# A helical minibinder against a MoaD/ThiS family protein

The target was a MoaD/ThiS family protein from Chloroflexota, a member of a group of small, ubiquitin-like sulfur carriers.

Target sequence: MKITLHTILGIKEVIGQRLTEIELPHGSTVEDFLTYMRKRWGNKLSTRLFHPDGGAVLPYVRIMVNGQTIDFLEGLETPLKEGDEVLILPPASGG

Starting binder, 87 residues: NEADASEEDKKLMAEADAIMAKFLRGISDASKKLDDKGLEKYIAKSARANIDTVASLLSRVKNPSYKRRIASQLGAYRMLAFLTDNQ

Folding the sequences together gives this model.
């Protein structure tokens, strides 16, 4: 299934595109989506989104699916479907 | 601790969550209309506009879990408010 990653701020700086498509297996969750991002863009992205200890999402990161915060859904276990748009608000960059 | 939050604490948490949800929806909408510079200005202005209200909510909430959650939201607003300080 195809999921659109909507990149802004420091995430766009790493990825270079406002919108990019990610293919994930049917039934994938937001957590699976984040895991894909970590693998694809490596440490450049990981330092902006994840605690250095081993993958906990940084405290100020906010995630939306189709304009709705996952805090009002199922959190990281929120299931994704074909055509969903994921926006991730990173912590502000240091400059 | 993790005990049941008071009715006031629940109301304060719901207010903080609604403000954050509106903020994030505004960013999503603006990102479809604005270039990177415009979006950064929008985000910084919108985040700054929420700081005083959310800080007031944080000072009033007593439940420890809710306090941590609102503090995290406030931290995000405070950091994003400086986006227009780009060099």
């Amino acid at each position: 299934m195809k999921i659109t990653l909507h990149t802004i701020l420091g995430i766009k700086e790493v990825i270079g595109q406002r919108l990019t498509e990610i293919e994930l297996p049917h039934g994938s969750t937001v957590e699976d989506f984040l895991t894909y991002m970590r693998k694809r863009w490596g440490n450049k992205l990981s330092t902006r989104l994840f605690h250095p200890d081993g993958g906990a999402v940084l405290p100020y990161v906010r995630i939306m699916v189709n304009g709705q915060t996952i805090d009002f859904l199922e959190g990281l276990e929120t299931p994704l479907k074909e055509g969903d748009e994921v926006l991730i608000l990173p912590p502000a960059s240091g400059g | 601790n993790e005990a049941d939050a008071s009715e006031e604490d629940k109301k304060l948490m719901a207010e903080a969550d609604a403000i954050m949800a509106k903020f994030l929806r505004g960013i999503s909408d603006a990102s479809k209309k604005l270039d990177d510079k415009g979006l950064e200005k929008y985000i910084a202005k919108s985040a700054r506009a929420n700081i005083d209200t959310v800080a007031s909510l944080l000072s009033r909430v007593k439940n420890p879990s809710y306090k941590r959650r609102i503090a995290s939201q406030l931290g995000a607003y405070r950091m994003l408010a400086f986006l227009t300080d780009n060099q």

The site centered on the target's sheet, where nonpolar M64, L87 and L89 lay among H6, R62 and E85. One flank carried I8, L9, K12 and R18, and other edges presented Y60 and F72. The binder's first helix crossed the sheet, its second met the K12 flank, and its third covered target Y60 and L89.

All structures and changes in binding described here came from computation, with nothing measured. Each round introduced binder mutations into the template, the best design up to that point.

## The sheet around target L89 and R62

Round 1 introduced I27L+L34W+L80W, and the predicted effect was neutral, leaving the template unchanged. Binder L27 reached target I8 and L87 as well as L89, while W34 kept a backbone hydrogen bond to target R18. Binder W80 traded target A92 for R62, and S72 lost its hydrogen bond to that arginine. Gains and losses may have canceled.

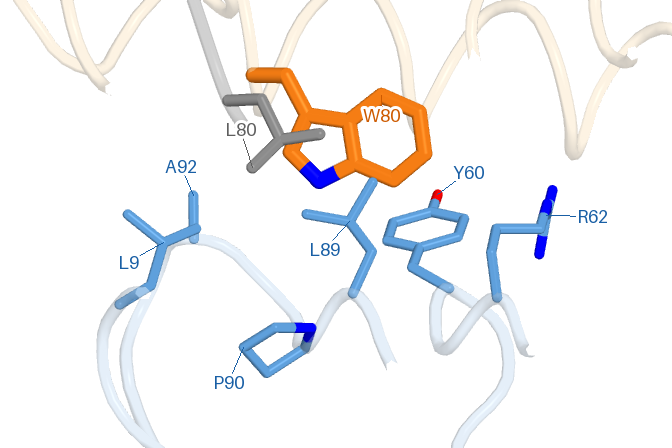
L80W is shown near target R62, L89 and A92, with the old side chain gray, the new one orange and target residues blue. In every panel, a dashed line is a polar contact in that particular model; a bond that most other predictions lack is treated as absent in the text.

In round 2, L24V+L80R was disfavored by the calculation. Both leucines had rested against target L89, and the mutant could not be placed reliably. Shortening one and charging the other plausibly spoiled a nonpolar patch, though their effects were not separated.

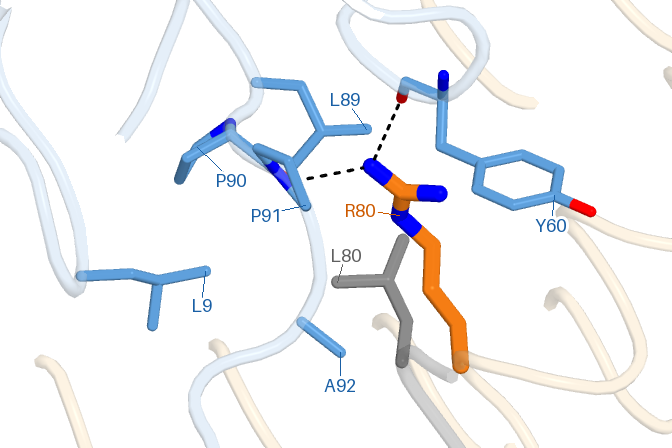
L80R is shown with target L9, Y60, L89 and A92.

M20E+S72N, in round 3, had a positive predicted effect and became the template. Binder M20 in the first helix had only grazed target R62, whereas E20 formed a salt bridge with it, despite the nearby negative charge of target D71. In the third helix, N72 kept the serine's hydrogen bond to target R62 and added packing on Y60. Either mutation, or both, could have supplied the gain.

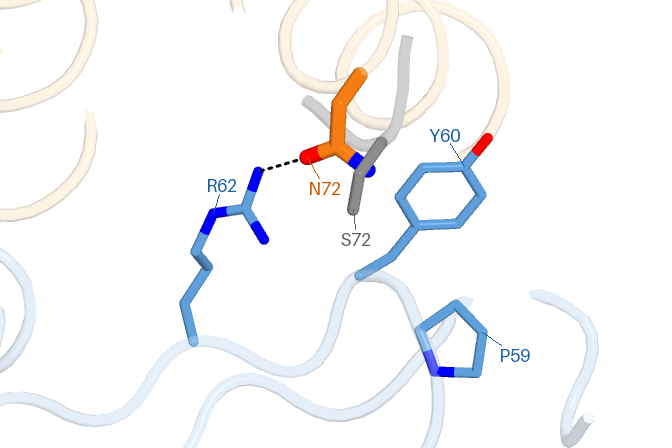
S72N is shown beside target P59, Y60 and R62.

## The charged borders of the site

Round 4 tested D36Y alone, with a strongly negative predicted effect. Binder D36 in the second helix had formed salt bridges with target K12 and R18, and the mutant had no dependable binding arrangement. This template appeared to rely on charge pairing that a neutral ring could not supply.

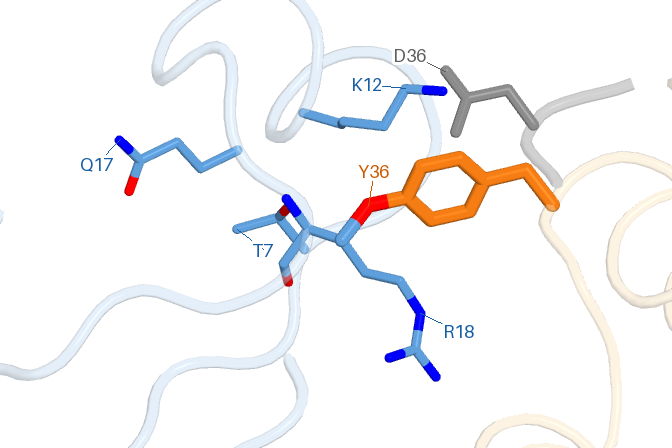
D36Y is shown with target T7, K12, Q17 and R18.

S28P+K32E+N72K followed in round 5 and was strongly disfavored. No trustworthy complex emerged, so the reasons remained conjectural. Proline could have distorted the first helix, while binder E32 would have faced acidic target E85, and binder K72 basic target R62.

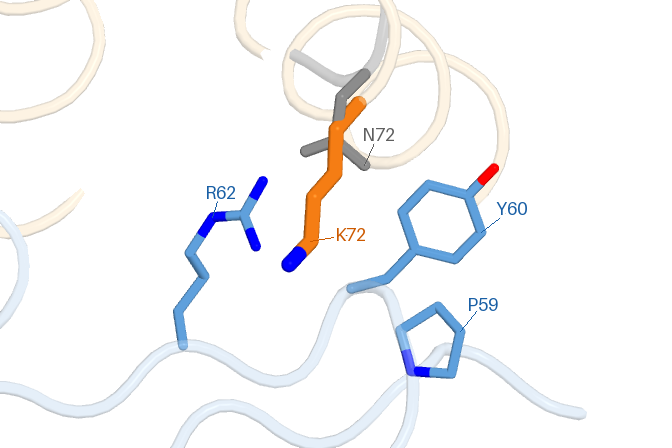
N72K is shown near target P59, Y60 and R62.

For I27L+K32D, in round 6, the predicted effect was negative. Binder L27 broadened its packing as in round 1. Binder D32, however, gave up the lysine's salt bridge to target E85 and most of its contact with H6, and binder N72 lost its hydrogen bond to target R62. The short, acidic side chain was the likelier cause, although it was not tested alone.

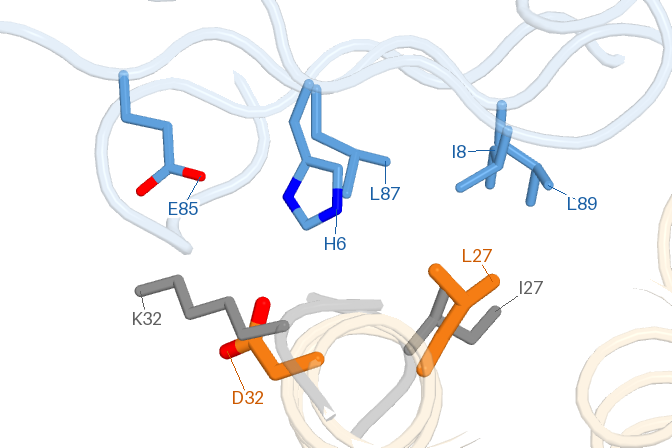
I27L+K32D is shown with target H6, I8, E85, L87 and L89.

## The first helix and the surface around target G67

Round 7 combined L24Y+R25L+G75M, which the calculation heavily disfavored. Binder L24 had lain against target R62 and M64, while R25 and G75 made only glancing contacts. The mutant's placement was too uncertain to interpret, though crowding by tyrosine or methionine was one possibility.

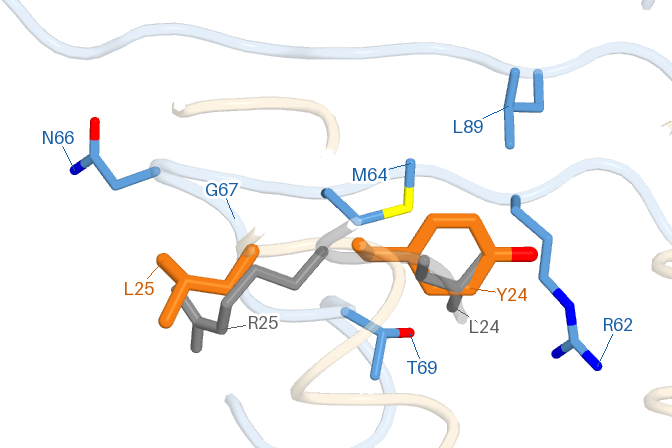
L24Y+R25L is shown near target R62, M64, G67 and L89.

A21I, in round 8, made no appreciable difference to the prediction and was not kept. The isoleucine leaned on target F72, which alanine had only brushed. Extra nonpolar contact at this edge apparently counted for little.

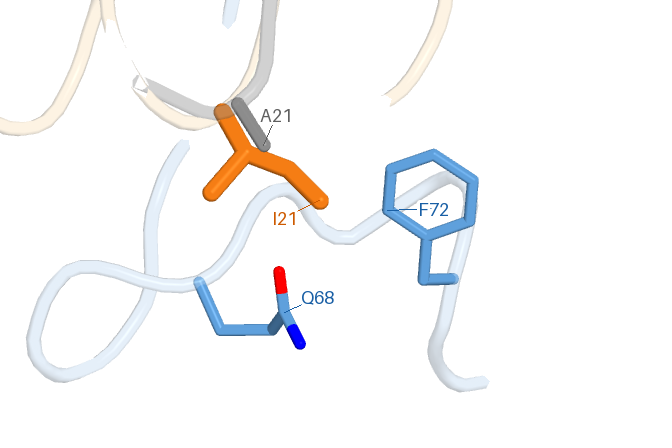
A21I is shown beside target Q68 and F72.

Round 9 brought S28W, which was favored and entered the template. The serine had scarcely reached target G67 and L87, but tryptophan spread across M64, N66, G67, E85 and L87. Binder S31 and K32 lost contacts with target H6. The broad indole ring probably repaid that loss by covering a stretch of sheet and loop that serine had left open.

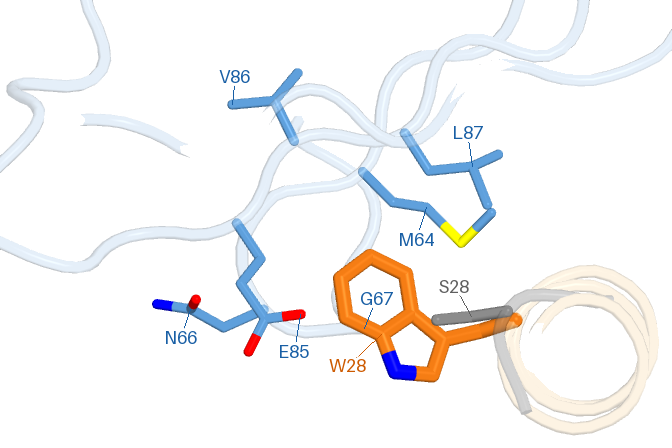
S28W is shown with target M64, N66, G67, E85 and L87.

The predicted effect of E20Y+K32N, in round 10, was negative. Binder Y20 still touched target R62, but a hydrogen bond replaced the salt bridge. Binder N32 lost the lysine's pairing with target E85, and binder I27 came away from target L89. Removing both charge pairs with little in return may have explained the decline.

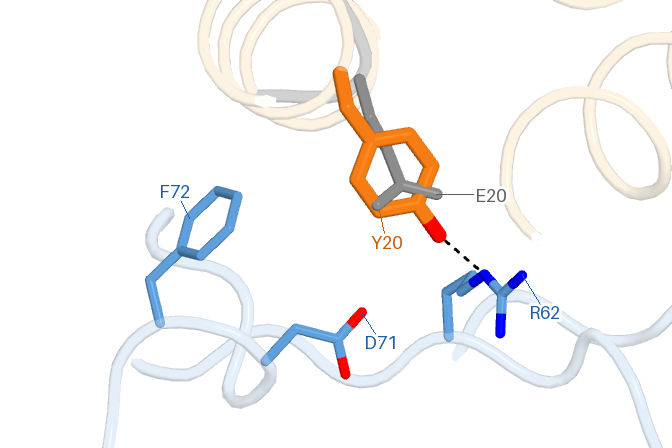
E20Y is shown near target R62, D71 and F72.

## The loops bearing target R18 and Y60

In round 11, W28R+S31Y+N72Y was strongly disfavored. Binder Y31 gained hydrogen bonds and packing around target H6, I8, R18 and L87. Yet R28 retained only target G67 from the tryptophan's footprint, binder Y72 lacked the hydrogen bond to target R62, and binder K32 lost its salt bridge. The new contacts seemed a poor exchange for the old.

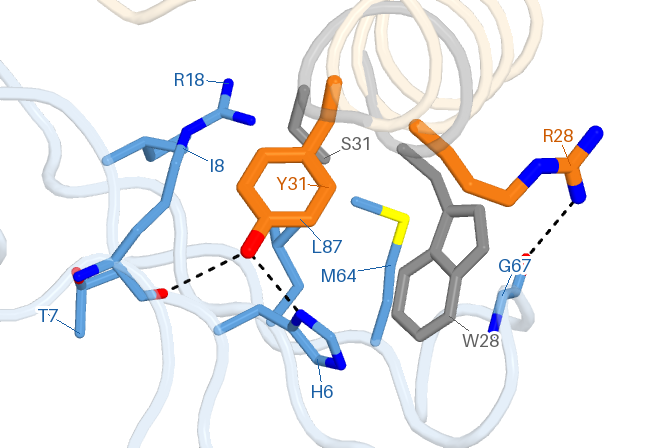
W28R+S31Y is shown with target H6, R18, M64, G67 and L87.

Round 12 repeated D36Y, now on the template containing W28, and the predicted effect was negative. Tyrosine lay against target K12 and R18 and hydrogen-bonded to the R18 backbone, but the salt bridges were gone. Binder I43 also lost target L9, and binder N72 lost target Y60 and R62. The penalty was milder than in round 4, perhaps because W28 helped hold the complex in place.

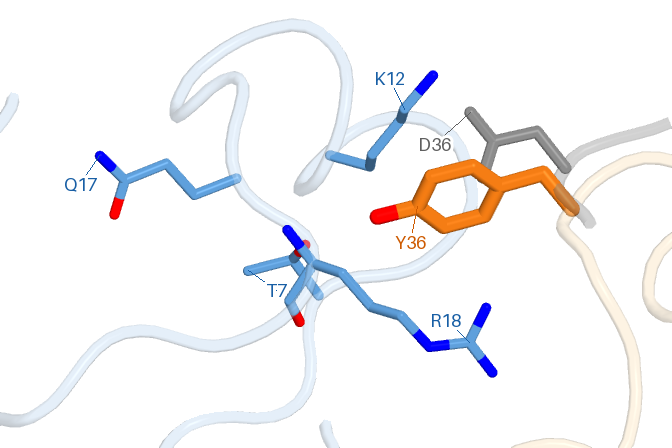
D36Y is shown beside target T7, K12, Q17 and R18.

D36Y+A76I+F82Q, in round 13, was favored by the calculation, and all three mutations were carried forward. This time binder Y36 hydrogen-bonded to target T7 while resting on K12 and R18. In the third helix, I76 reached target R62 in addition to Y60, and binder N72 gained a hydrogen bond to the backbone of target P59. Binder position 82 made no lasting target contact before or after. Since D36Y alone had been disfavored, one or both companions probably compensated for it.

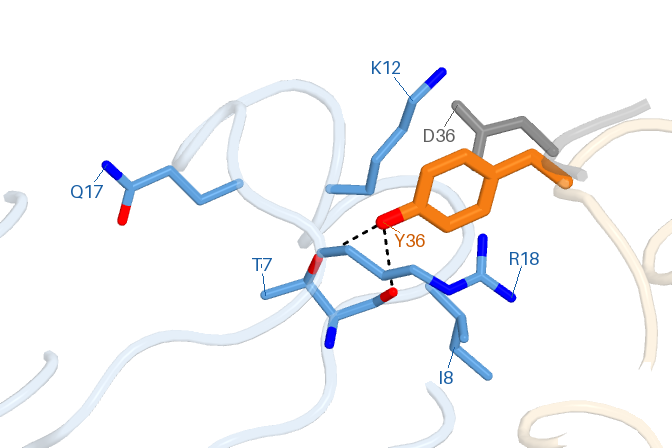
D36Y is shown among target T7, I8, K12, Q17 and R18.

Round 14 tried A21E+Y36W+L83Q, with a large negative predicted effect. Binder E21 stayed against target F72. Binder W36 extended to target G16 and Q17 but kept only the backbone hydrogen bond at T7, and binder Q83 largely withdrew from target L9. The lost hydrogen bond or leucine packing, or an added acid near target D71, may have outweighed new polar contacts from binder R25 and E40.

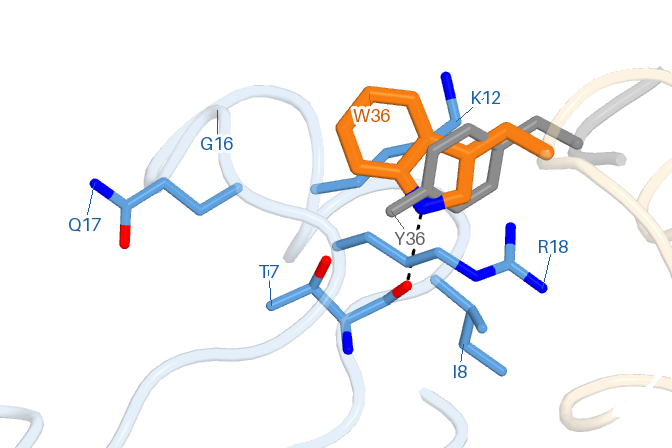
Y36W is shown with target T7, K12, G16, Q17 and R18.

R25Q+E40D+I76K was sharply disfavored in round 15. Binder Q25 loosened its contact with target G67, and binder D40 exchanged packing on target L9 for a salt bridge to K12. Binder K76 reached target L89 and the Y60 backbone but no longer packed against Y60 and R62, while the hydrogen bonds of binder Y36 shifted. A lysine in a partly nonpolar site near target R62 was a plausible liability, though not an isolated one.

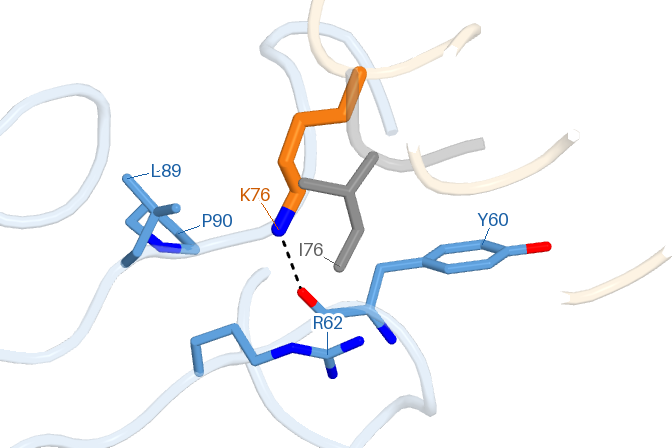
I76K is shown near target Y60, R62, L89 and P90.

With K32Q+Y36D+I76V, round 16 produced a positive predicted effect and a new template. Restored binder D36 gave up the hydrogen bonds to target T7 and recovered the salt bridges to K12 and R18. Binder Q32 replaced the pairing with target E85 by a hydrogen bond to H6, suggesting that a positive charge was not essential here. Binder V76 stayed on target Y60 without reaching R62. The return of aspartate fitted the earlier single mutations, but the gain belonged to the set.

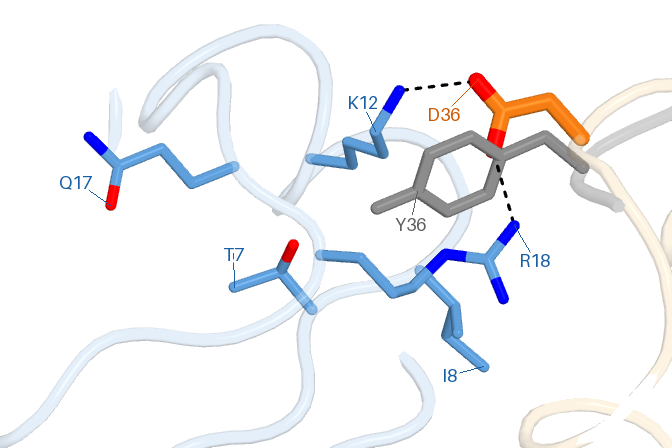
Y36D is shown with target T7, I8, K12, Q17 and R18.

## The nonpolar surface at target L89 and L9

Round 17 tested F23Y, whose predicted effect was negligible, so the template stood. Phenylalanine had only skimmed target L89, and tyrosine made no persistent contact, consistent with a peripheral position. Elsewhere, binder R25 gained a hydrogen bond to the backbone of target G67 as binder Q32 lost its own to target H6.

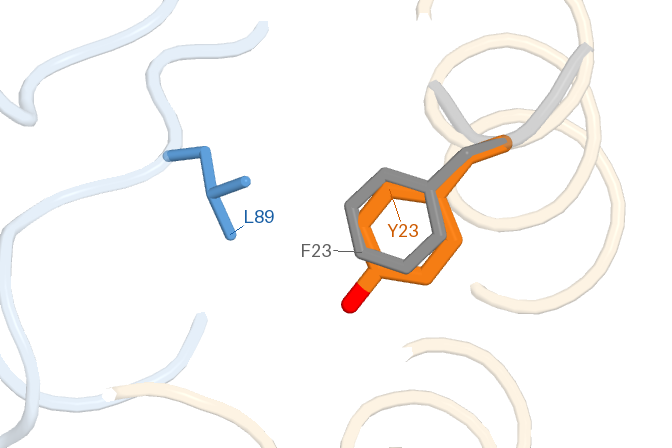
F23Y is shown beside target L89.

In round 18, S31G+I43A was strongly disfavored. Binder G31 preserved the backbone hydrogen bond to target R18, but A43 no longer reached target L9. Binder L83 also lost that leucine, and binder I27 and L80 lost target L89. A cavity left by alanine, a helix made more flexible by glycine, or both could have loosened the nonpolar center.

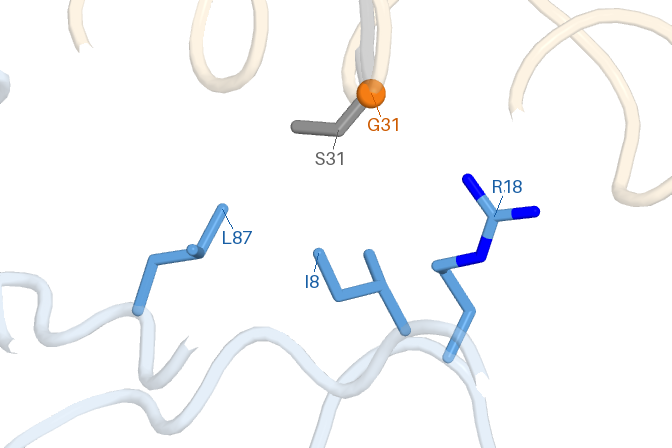
S31G is shown with target I8, R18 and L87.

## The interface as a whole

The best design was the template from round 16, which the calculation favored over the start by a wide margin. It carried M20E+S28W+K32Q+S72N+A76V+F82Q, and its interface was modelled with confidence.

Final binder: NEADASEEDKKLMAEADAIEAKFLRGIWDASQKLDDKGLEKYIAKSARANIDTVASLLSRVKNPSYKRRIANQLGVYRMLAQLTDNQ

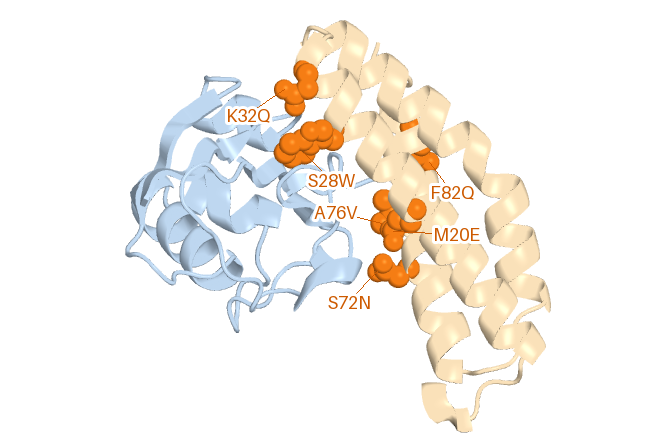
The final complex is shown with the target pale blue, the binder pale orange and side chains that differ from the start as orange spheres.

The predictions favored a binder with a continuous nonpolar center. Binder L24, I27 and L80 covered target M64 and L89, while L39, I43 and L83 of the binder covered target I8 and L9. A large aromatic side chain at binder position 28, tryptophan, gave the only gain traceable to a single mutation. Target Y60 was suited by binder M79 and a compact nonpolar residue at position 76.

Around that center, the calculation preferred complementary polar groups: aspartate at binder position 36 for target K12 and R18, and glutamate at 20 with asparagine at 72 for target R62. Binder position 32 accommodated either lysine paired with target E85 or glutamine bonded to target H6. Of these preferences, only the aspartate was tested in isolation.

The changes to avoid, judged mostly from combined mutations, were shrinking or charging the central nonpolar residues, setting like charges opposite target R62 or E85, and putting proline or glycine in the first helix. Extra bulk at peripheral binder positions 21 and 23 brought no predicted benefit.